**Interviewer:** The target is the endolysin of Enterobacteria phage PRD1.

Target sequence: MQYTLWDIISRVESNGNLKALRFEPEYYQRRMERGDWDNSIIQNIRAANKCSLGTARMIYCSSWGAVQIMGFNLYLNGAFNLSVAHFMENEAYQVNEFRRFLLKNGLTEYTPERLASDKAARVKFAKVYNGAESYADLILQACQFYGVK

Starting minibinder: SEELARRREREFQEDLALAFGALSPRHQRAFEKFAPEERGFFVAILRAAFLGGADAGVPFDESVERIRKKFVFFIEIEKQS

The predicted pose of the binder on its target:
Amino acid sequence: MQYTLWDIISRVESNGNLKALRFEPEYYQRRMERGDWDNSIIQNIRAANKCSLGTARMIYCSSWGAVQIMGFNLYLNGAFNLSVAHFMENEAYQVNEFRRFLLKNGLTEYTPERLASDKAARVKFAKVYNGAESYADLILQACQFYGVK
Amino acid sequence: SEELARRREREFQEDLALAFGALSPRHQRAFEKFAPEERGFFVAILRAAFLGGADAGVPFDESVERIRKKFVFFIEIEKQS
């Protein structure tokens, strides 16, 4: 068996495309309407990317890489301090930040086998990772593609 | 294949050029004032959508219009900053 949780989620999110990028305009508009930008994250983005406030806000609201990490999660605590261009070029950076995201969100004990066989776990993972319960069906399909259990 | 990927990139560049050309002169000038890095970021968003994302496989006329609308949206976001 040559699959990992990274393989499962990357297939769901981008079909393994390290350069996947999606801007979320409705999320951006909600932040603008509420004025609830996290300024420390914005400053982390601006420092790492040498960019304007407007571009930093778009990065904040975009999903990056094979597993589609949102910019505000990627730059949350300043530990990742490289540009998004560097992030998109390097699978190892993306795998590392995926692990950090899993740790931050309490998702480190989910294995492909558990996600394939335990619907409650799959739904909980889906809600935390994506926010929608229907994401769990996509996880199951990816597990089935790889022949998990 | 490499040949298919090169063809798809050419198609993207053609649609991008047509979409930019369909912008008003005011919007064209606004976009050209962005730093090269910011323009590159926007183009990367458009390429990702075209090659493997939500815009993949869309008919030609619809593809160009979707790209044009994203140009306008990006320009207006930057004005708000």

**Designer:** All structures and binding changes here are computed predictions, not measurements.

**Interviewer:** What happens with methionine in place of both Ala44 and Ala48, in the binder's third helix?

**Designer:** The starting binder, our baseline, has no reliable pose, so neither alanine has assignable contacts. The pair is predicted to destabilize the complex, and no clear pose emerges to explain why.

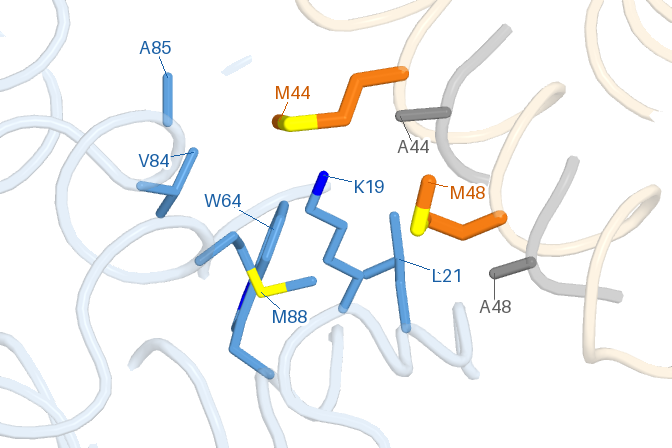
Methionines in place of Ala44 and Ala48, with old side chains gray, new ones orange, and target residues, including Leu21 and Trp64, blue. These views use one predicted model apiece and draw its polar contacts as dashes; only those that persist from model to model count as bonds in the text.

**Interviewer:** And aspartate in place of Ala48 alone?

**Designer:** Predicted stability stays about level despite the added charge, and the pose remains uncertain.

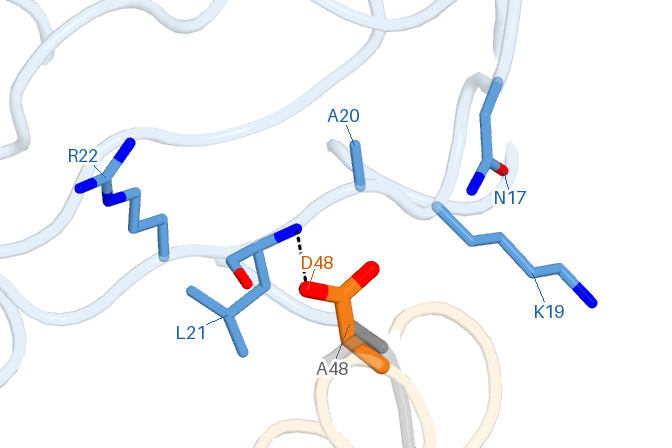
Aspartate in place of Ala48, with target Leu21 and Arg22.

**Interviewer:** Valine in place of Ser81, at the binder's tail?

**Designer:** The serine's partners are unknown. The model sees little difference and still cannot place the binder.

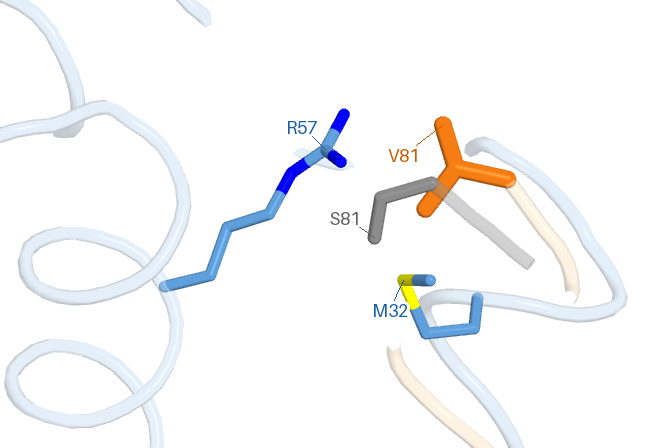
Valine in place of Ser81, with target Met32 and Arg57, the old binder overlaid on the new pose.

**Interviewer:** Leucine in place of Glu38, with alanine in place of Ile77 in the fourth helix?

**Designer:** Neither original residue has dependable contacts. The variant is predicted to be neutral, its docking unresolved.

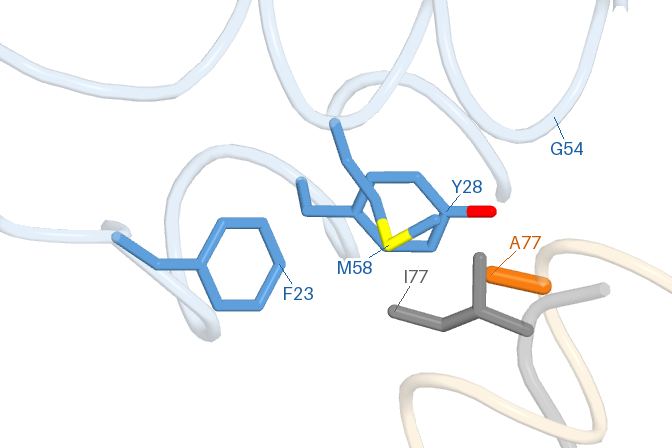
Alanine in place of Ile77, with target Tyr28 and Met58.

**Interviewer:** Tryptophan in place of Ala48 and tyrosine in place of Gln80?

**Designer:** Again there are no contacts to start from. These aromatics are together predicted to destabilize the complex, with no trustworthy structure to show why.

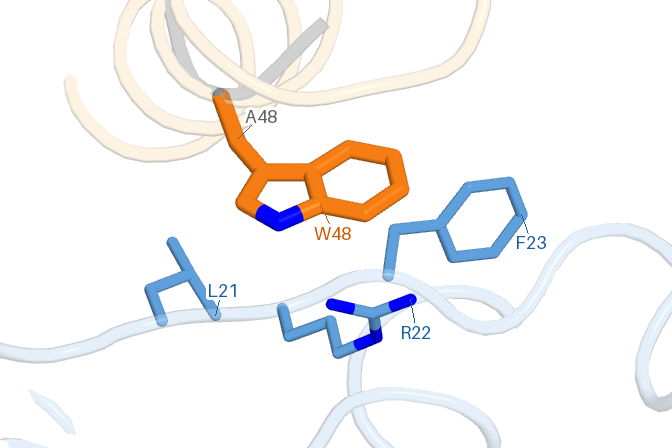
Tryptophan in place of Ala48, with target Leu21 and Phe23, the old binder overlaid on the new pose.

**Interviewer:** Tyrosine in place of Glu78?

**Designer:** This fourth-helix glutamate cannot be placed against the target either. Computed stability hardly moves, so the starting design remains the baseline.

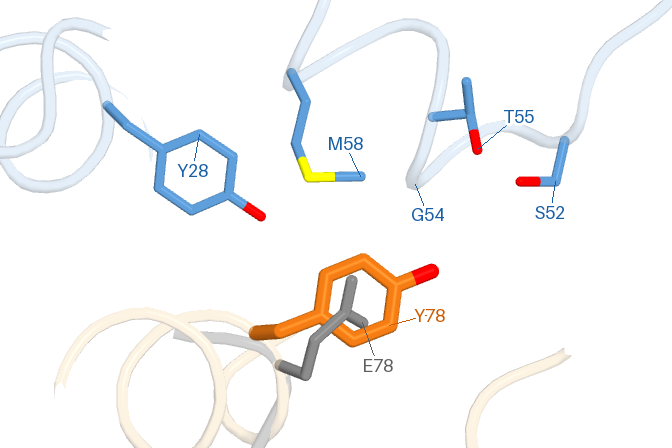
Tyrosine in place of Glu78, with target Ser52 and Thr55, the old binder overlaid on the new pose.

**Interviewer:** Valine in place of Glu37?

**Designer:** This third-helix glutamate has no assignable partners. The mutation is predicted to stabilize the complex greatly, and a definite pose appears, with Val37 against target Cys51. A compact nonpolar group probably suits that cysteine better than a carboxylate, which is costly to remove from water. This becomes the baseline.

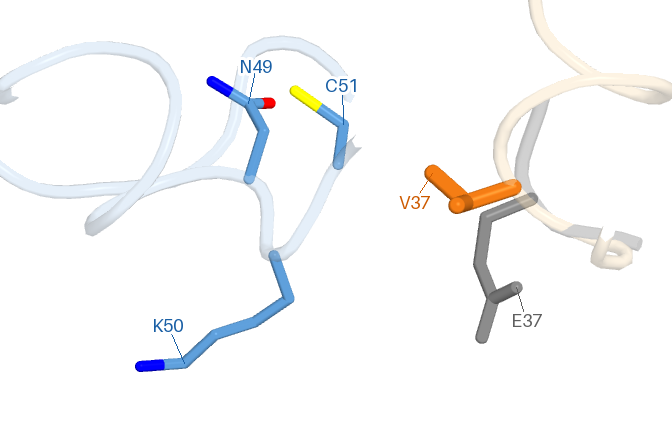
Valine in place of Glu37, with target Asn49, Lys50 and Cys51.

**Interviewer:** Phenylalanine in place of Ile45 and valine in place of Ile77?

**Designer:** Ile45 rests on target Leu21 and Phe23, and Ile77 on target Tyr28, Gly54 and Met58. Strong destabilization is predicted, and the pose becomes uncertain. The ring may crowd its site, or the shorter valine may leave a gap.

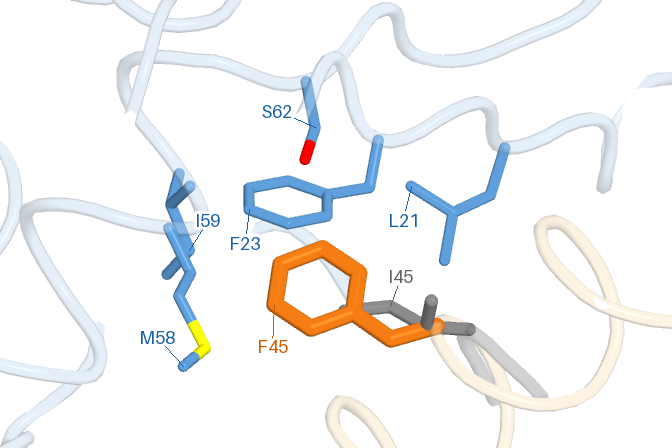
Phenylalanine in place of Ile45, with target Leu21 and Phe23.

**Interviewer:** Aspartate in place of Ala44 and methionine in place of Ile45?

**Designer:** Ala44 only grazes target Leu21, while Ile45 meets both that leucine and target Phe23. Predicted stability is essentially unchanged. Asp44 stays peripheral, Met45 keeps only the phenylalanine contact, and binder Phe73 gains target Tyr28. Flexible methionine may be an adequate hydrophobic substitute, but the baseline stands.

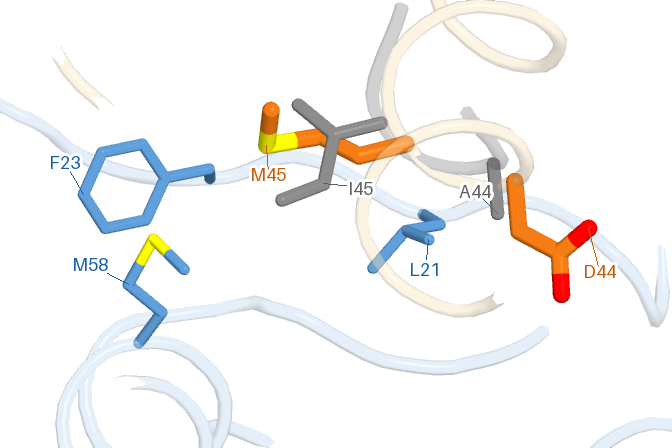
Aspartate and methionine in place of Ala44 and Ile45, with target Leu21 and Phe23.

**Interviewer:** Arginine in place of Ala22 and asparagine in place of Glu78?

**Designer:** Ala22, in the first helix, makes no lasting target contact. Glu78 lies against target Gly54 and hydrogen-bonds to target Ser52 and Thr55, including the threonine's backbone. This variant is predicted to destabilize the complex severely. Asn78 loses the bond to the threonine's side chain, and binder Ile77 leaves target Gly54, although binder Glu38 and Phe73 gain packing. The shorter, neutral amide may serve this polar site poorly, but the arginine could also contribute.

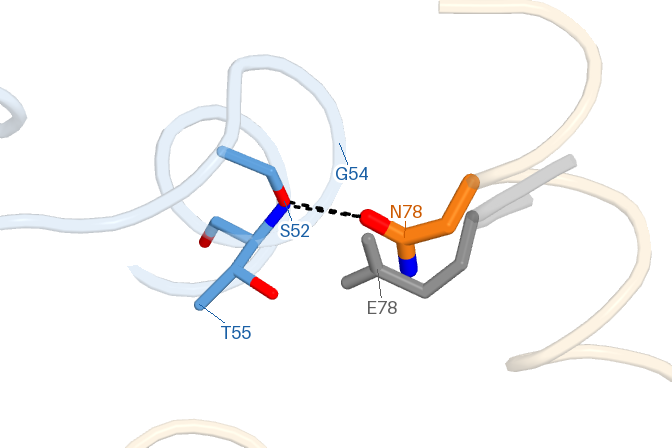
Asparagine in place of Glu78, with target Ser52, Gly54 and Thr55.

**Interviewer:** Tyrosine in place of Val37?

**Designer:** The valine sits on target Cys51. Replacing it is predicted to destabilize the complex. Yet tyrosine keeps that contact, reaches target Thr55 and hydrogen-bonds to target Asn49, while binder Glu38 and Phe73 add packing. The contacts don't explain the loss; perhaps the ring is awkward to accommodate.

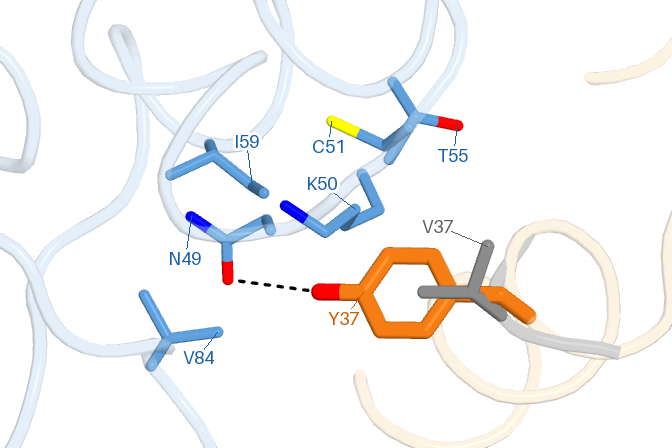
Tyrosine in place of Val37, with target Asn49, Cys51 and Thr55.

**Interviewer:** Methionine in place of Ser81?

**Designer:** Ser81 touches target Leu53. The model expects destabilization. Methionine adds target Gly54, and binder Phe42 and Phe74 gain target Met58 and Phe23, respectively, but binder Ile45 loses target Leu21. The long side chain may shift the binder unfavorably.

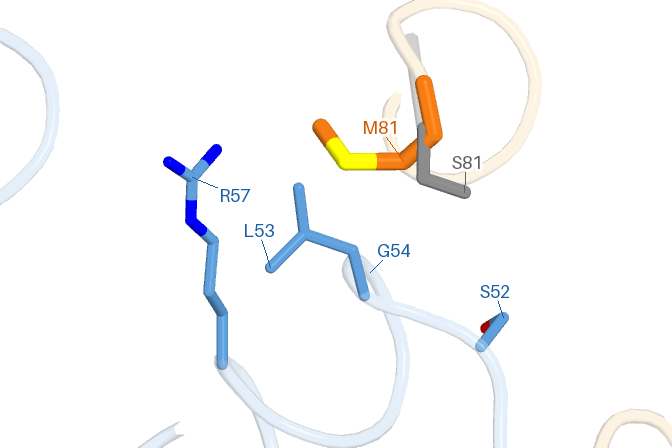
Methionine in place of Ser81, with target Leu53 and Gly54.

**Interviewer:** Asparagine in place of Glu38 and threonine in place of Glu78?

**Designer:** Glu38 lies against target Ser52 and bonds to its backbone, while Glu78 bonds to target Ser52 and Thr55. The pair is predicted to destabilize the complex sharply, leaving no reliable pose. Shortening residue 78 is again a suspect, though not an isolated one.

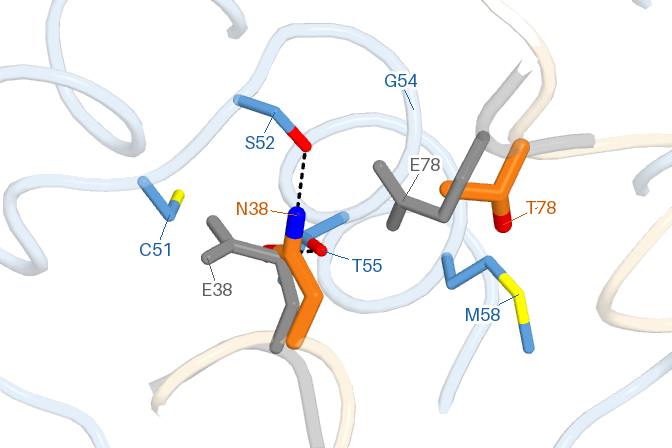
Asparagine and threonine in place of Glu38 and Glu78, with target Ser52 and Thr55.

**Interviewer:** Leucine in place of Phe41 and phenylalanine in place of Ala48?

**Designer:** Phe41 covers target Thr55, Met58, Ile59 and Trp64, and Ala48 meets target Leu21. A large destabilization is predicted, and the docking turns ambiguous. Every variant with a bulky residue 48 has fared worse, which suggests limited room, though each carries another mutation. Leucine may also fit poorly.

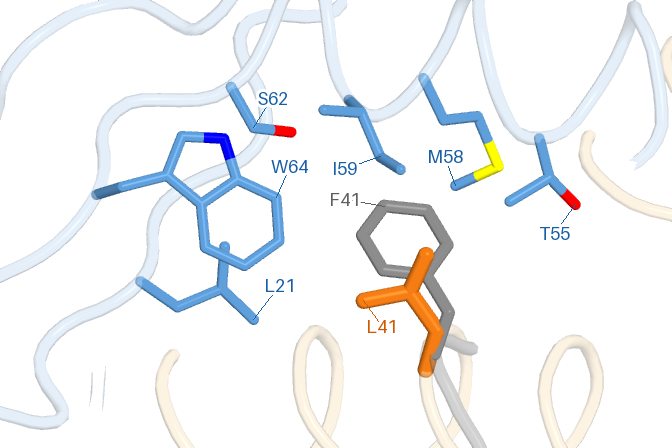
Leucine in place of Phe41, with target Met58, Ile59 and Trp64.

**Interviewer:** Serine in place of Glu38 and arginine in place of the binder's Gly52?

**Designer:** Glu38 bonds to the backbone of target Ser52; the glycine, further along the third helix, has no consistent partner. Together the mutations are predicted to stabilize the complex, and both join the baseline. Ser38 hydrogen-bonds to target Thr55. Binder Arg52 bonds to the backbone of target Leu21 and lies along target Arg22. The new bonds may outweigh the repulsion between arginines and binder Glu78's lost contact with target Gly54.

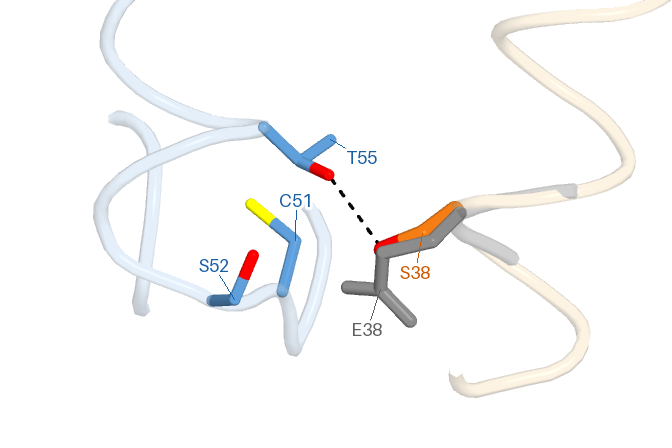
Serine in place of Glu38, with target Ser52 and Thr55.

**Interviewer:** Isoleucine in place of both Phe41 and Phe42?

**Designer:** Phe41 spans target Thr55, Met58, Ile59 and Trp64, whereas Phe42 has no persistent contact. This variant is predicted to stabilize the complex greatly and becomes the baseline. Ile41 gives up only the tryptophan, and Ile42 engages target Met58. Smaller, branched side chains may let the helix seat better, though neither can be credited alone.

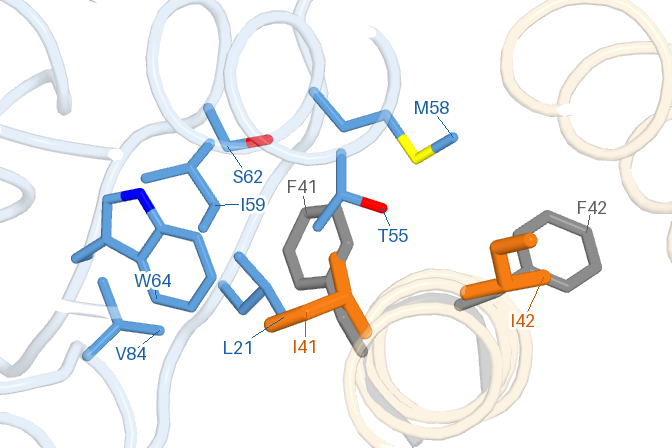
Isoleucines in place of Phe41 and Phe42, with target Thr55, Met58 and Ile59.

**Interviewer:** Valine in place of Ile41 and leucine in place of Ile45?

**Designer:** Ile41 touches target Thr55, Met58 and Ile59; Ile45 touches target Leu21 and Phe23. Predicted stability holds steady. Val41 loses the methionine, while Leu45 picks it up and drops the phenylalanine, so the packing seems merely redistributed. The isoleucines stay.

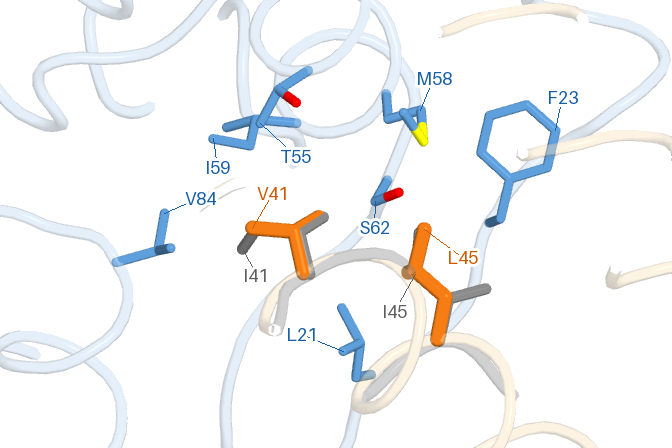
Valine and leucine in place of Ile41 and Ile45, with target Leu21, Phe23 and Met58.

**Interviewer:** Leucine in place of Phe74 and glutamine in place of Ser81?

**Designer:** Phe74, in the fourth helix, contacts target Phe23 and Met58. Ser81 touches target Leu53 and bonds to the backbone of target Gly54. The prediction is roughly a tie, so neither mutation is kept. Leu74 retains both partners, Gln81 adds bonds to target Ser52 and the Leu53 backbone, and binder Ile45 and Phe73 gain packing. Hydrogen bonds at a chain end may simply replace bonds to water.

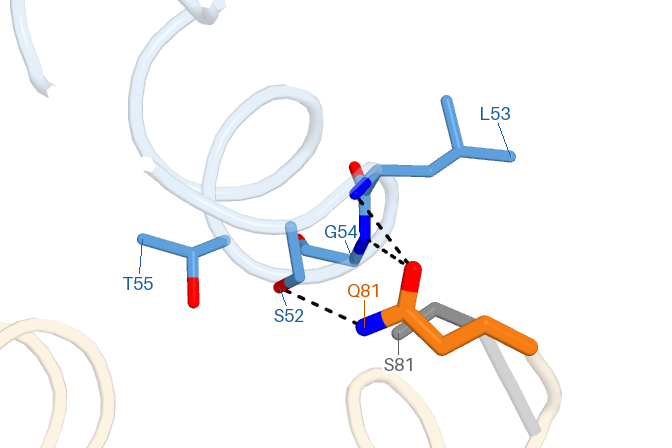
Glutamine in place of Ser81, with target Ser52, Leu53 and Gly54.

**Interviewer:** And valine in place of Ser81 on this baseline?

**Designer:** The serine engages target Leu53 and Gly54. Valine is predicted neither to stabilize nor to destabilize the complex appreciably. It touches both but loses the backbone bond, while binder Ile45 gains target Met58 and binder Phe73 loses target Tyr28. These exchanges plausibly cancel.

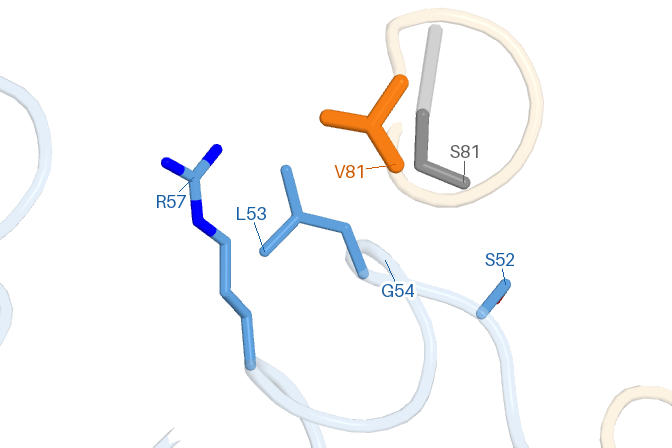
Valine in place of Ser81, with target Leu53 and Gly54.

**Interviewer:** Which design comes out best overall?

**Designer:** The one carrying Val37, Ser38, Ile41, Ile42 and Arg52. It has a well-defined modelled interface and is predicted to form a far more stable complex than the start.

Its sequence: SEELARRREREFQEDLALAFGALSPRHQRAFEKFAPVSRGIIVAILRAAFLRGADAGVPFDESVERIRKKFVFFIEIEKQS

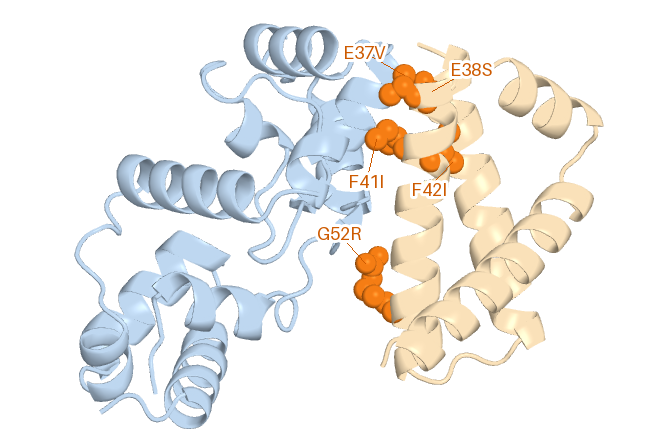
The final complex, target pale blue and binder pale orange, with side chains that differ from the start as orange spheres.

**Interviewer:** So what does this target want from a binder?

**Designer:** The predictions favor compact hydrophobic side chains along the binder's third helix: valine at 37 for target Cys51, isoleucines at 41 and 42 around target Met58, an aliphatic residue at 45 for target Leu21 and Phe23, and alanine at 48. From the fourth helix, Phe73, Phe74 and Ile77 cover the target's Phe23, Tyr28 and Met58.

They also favor polar anchors on the binder: Glu78 for target Ser52 and Thr55, and the combination of Ser38 and Arg52 for target Thr55 and the Leu21 backbone. They disfavor glutamate or tyrosine at binder position 37 and methionine at 81. Less certainly, since the evidence comes from paired mutations, they argue against bulk at 48, a ring at 45 alongside a smaller residue 77, and a shortened residue 78.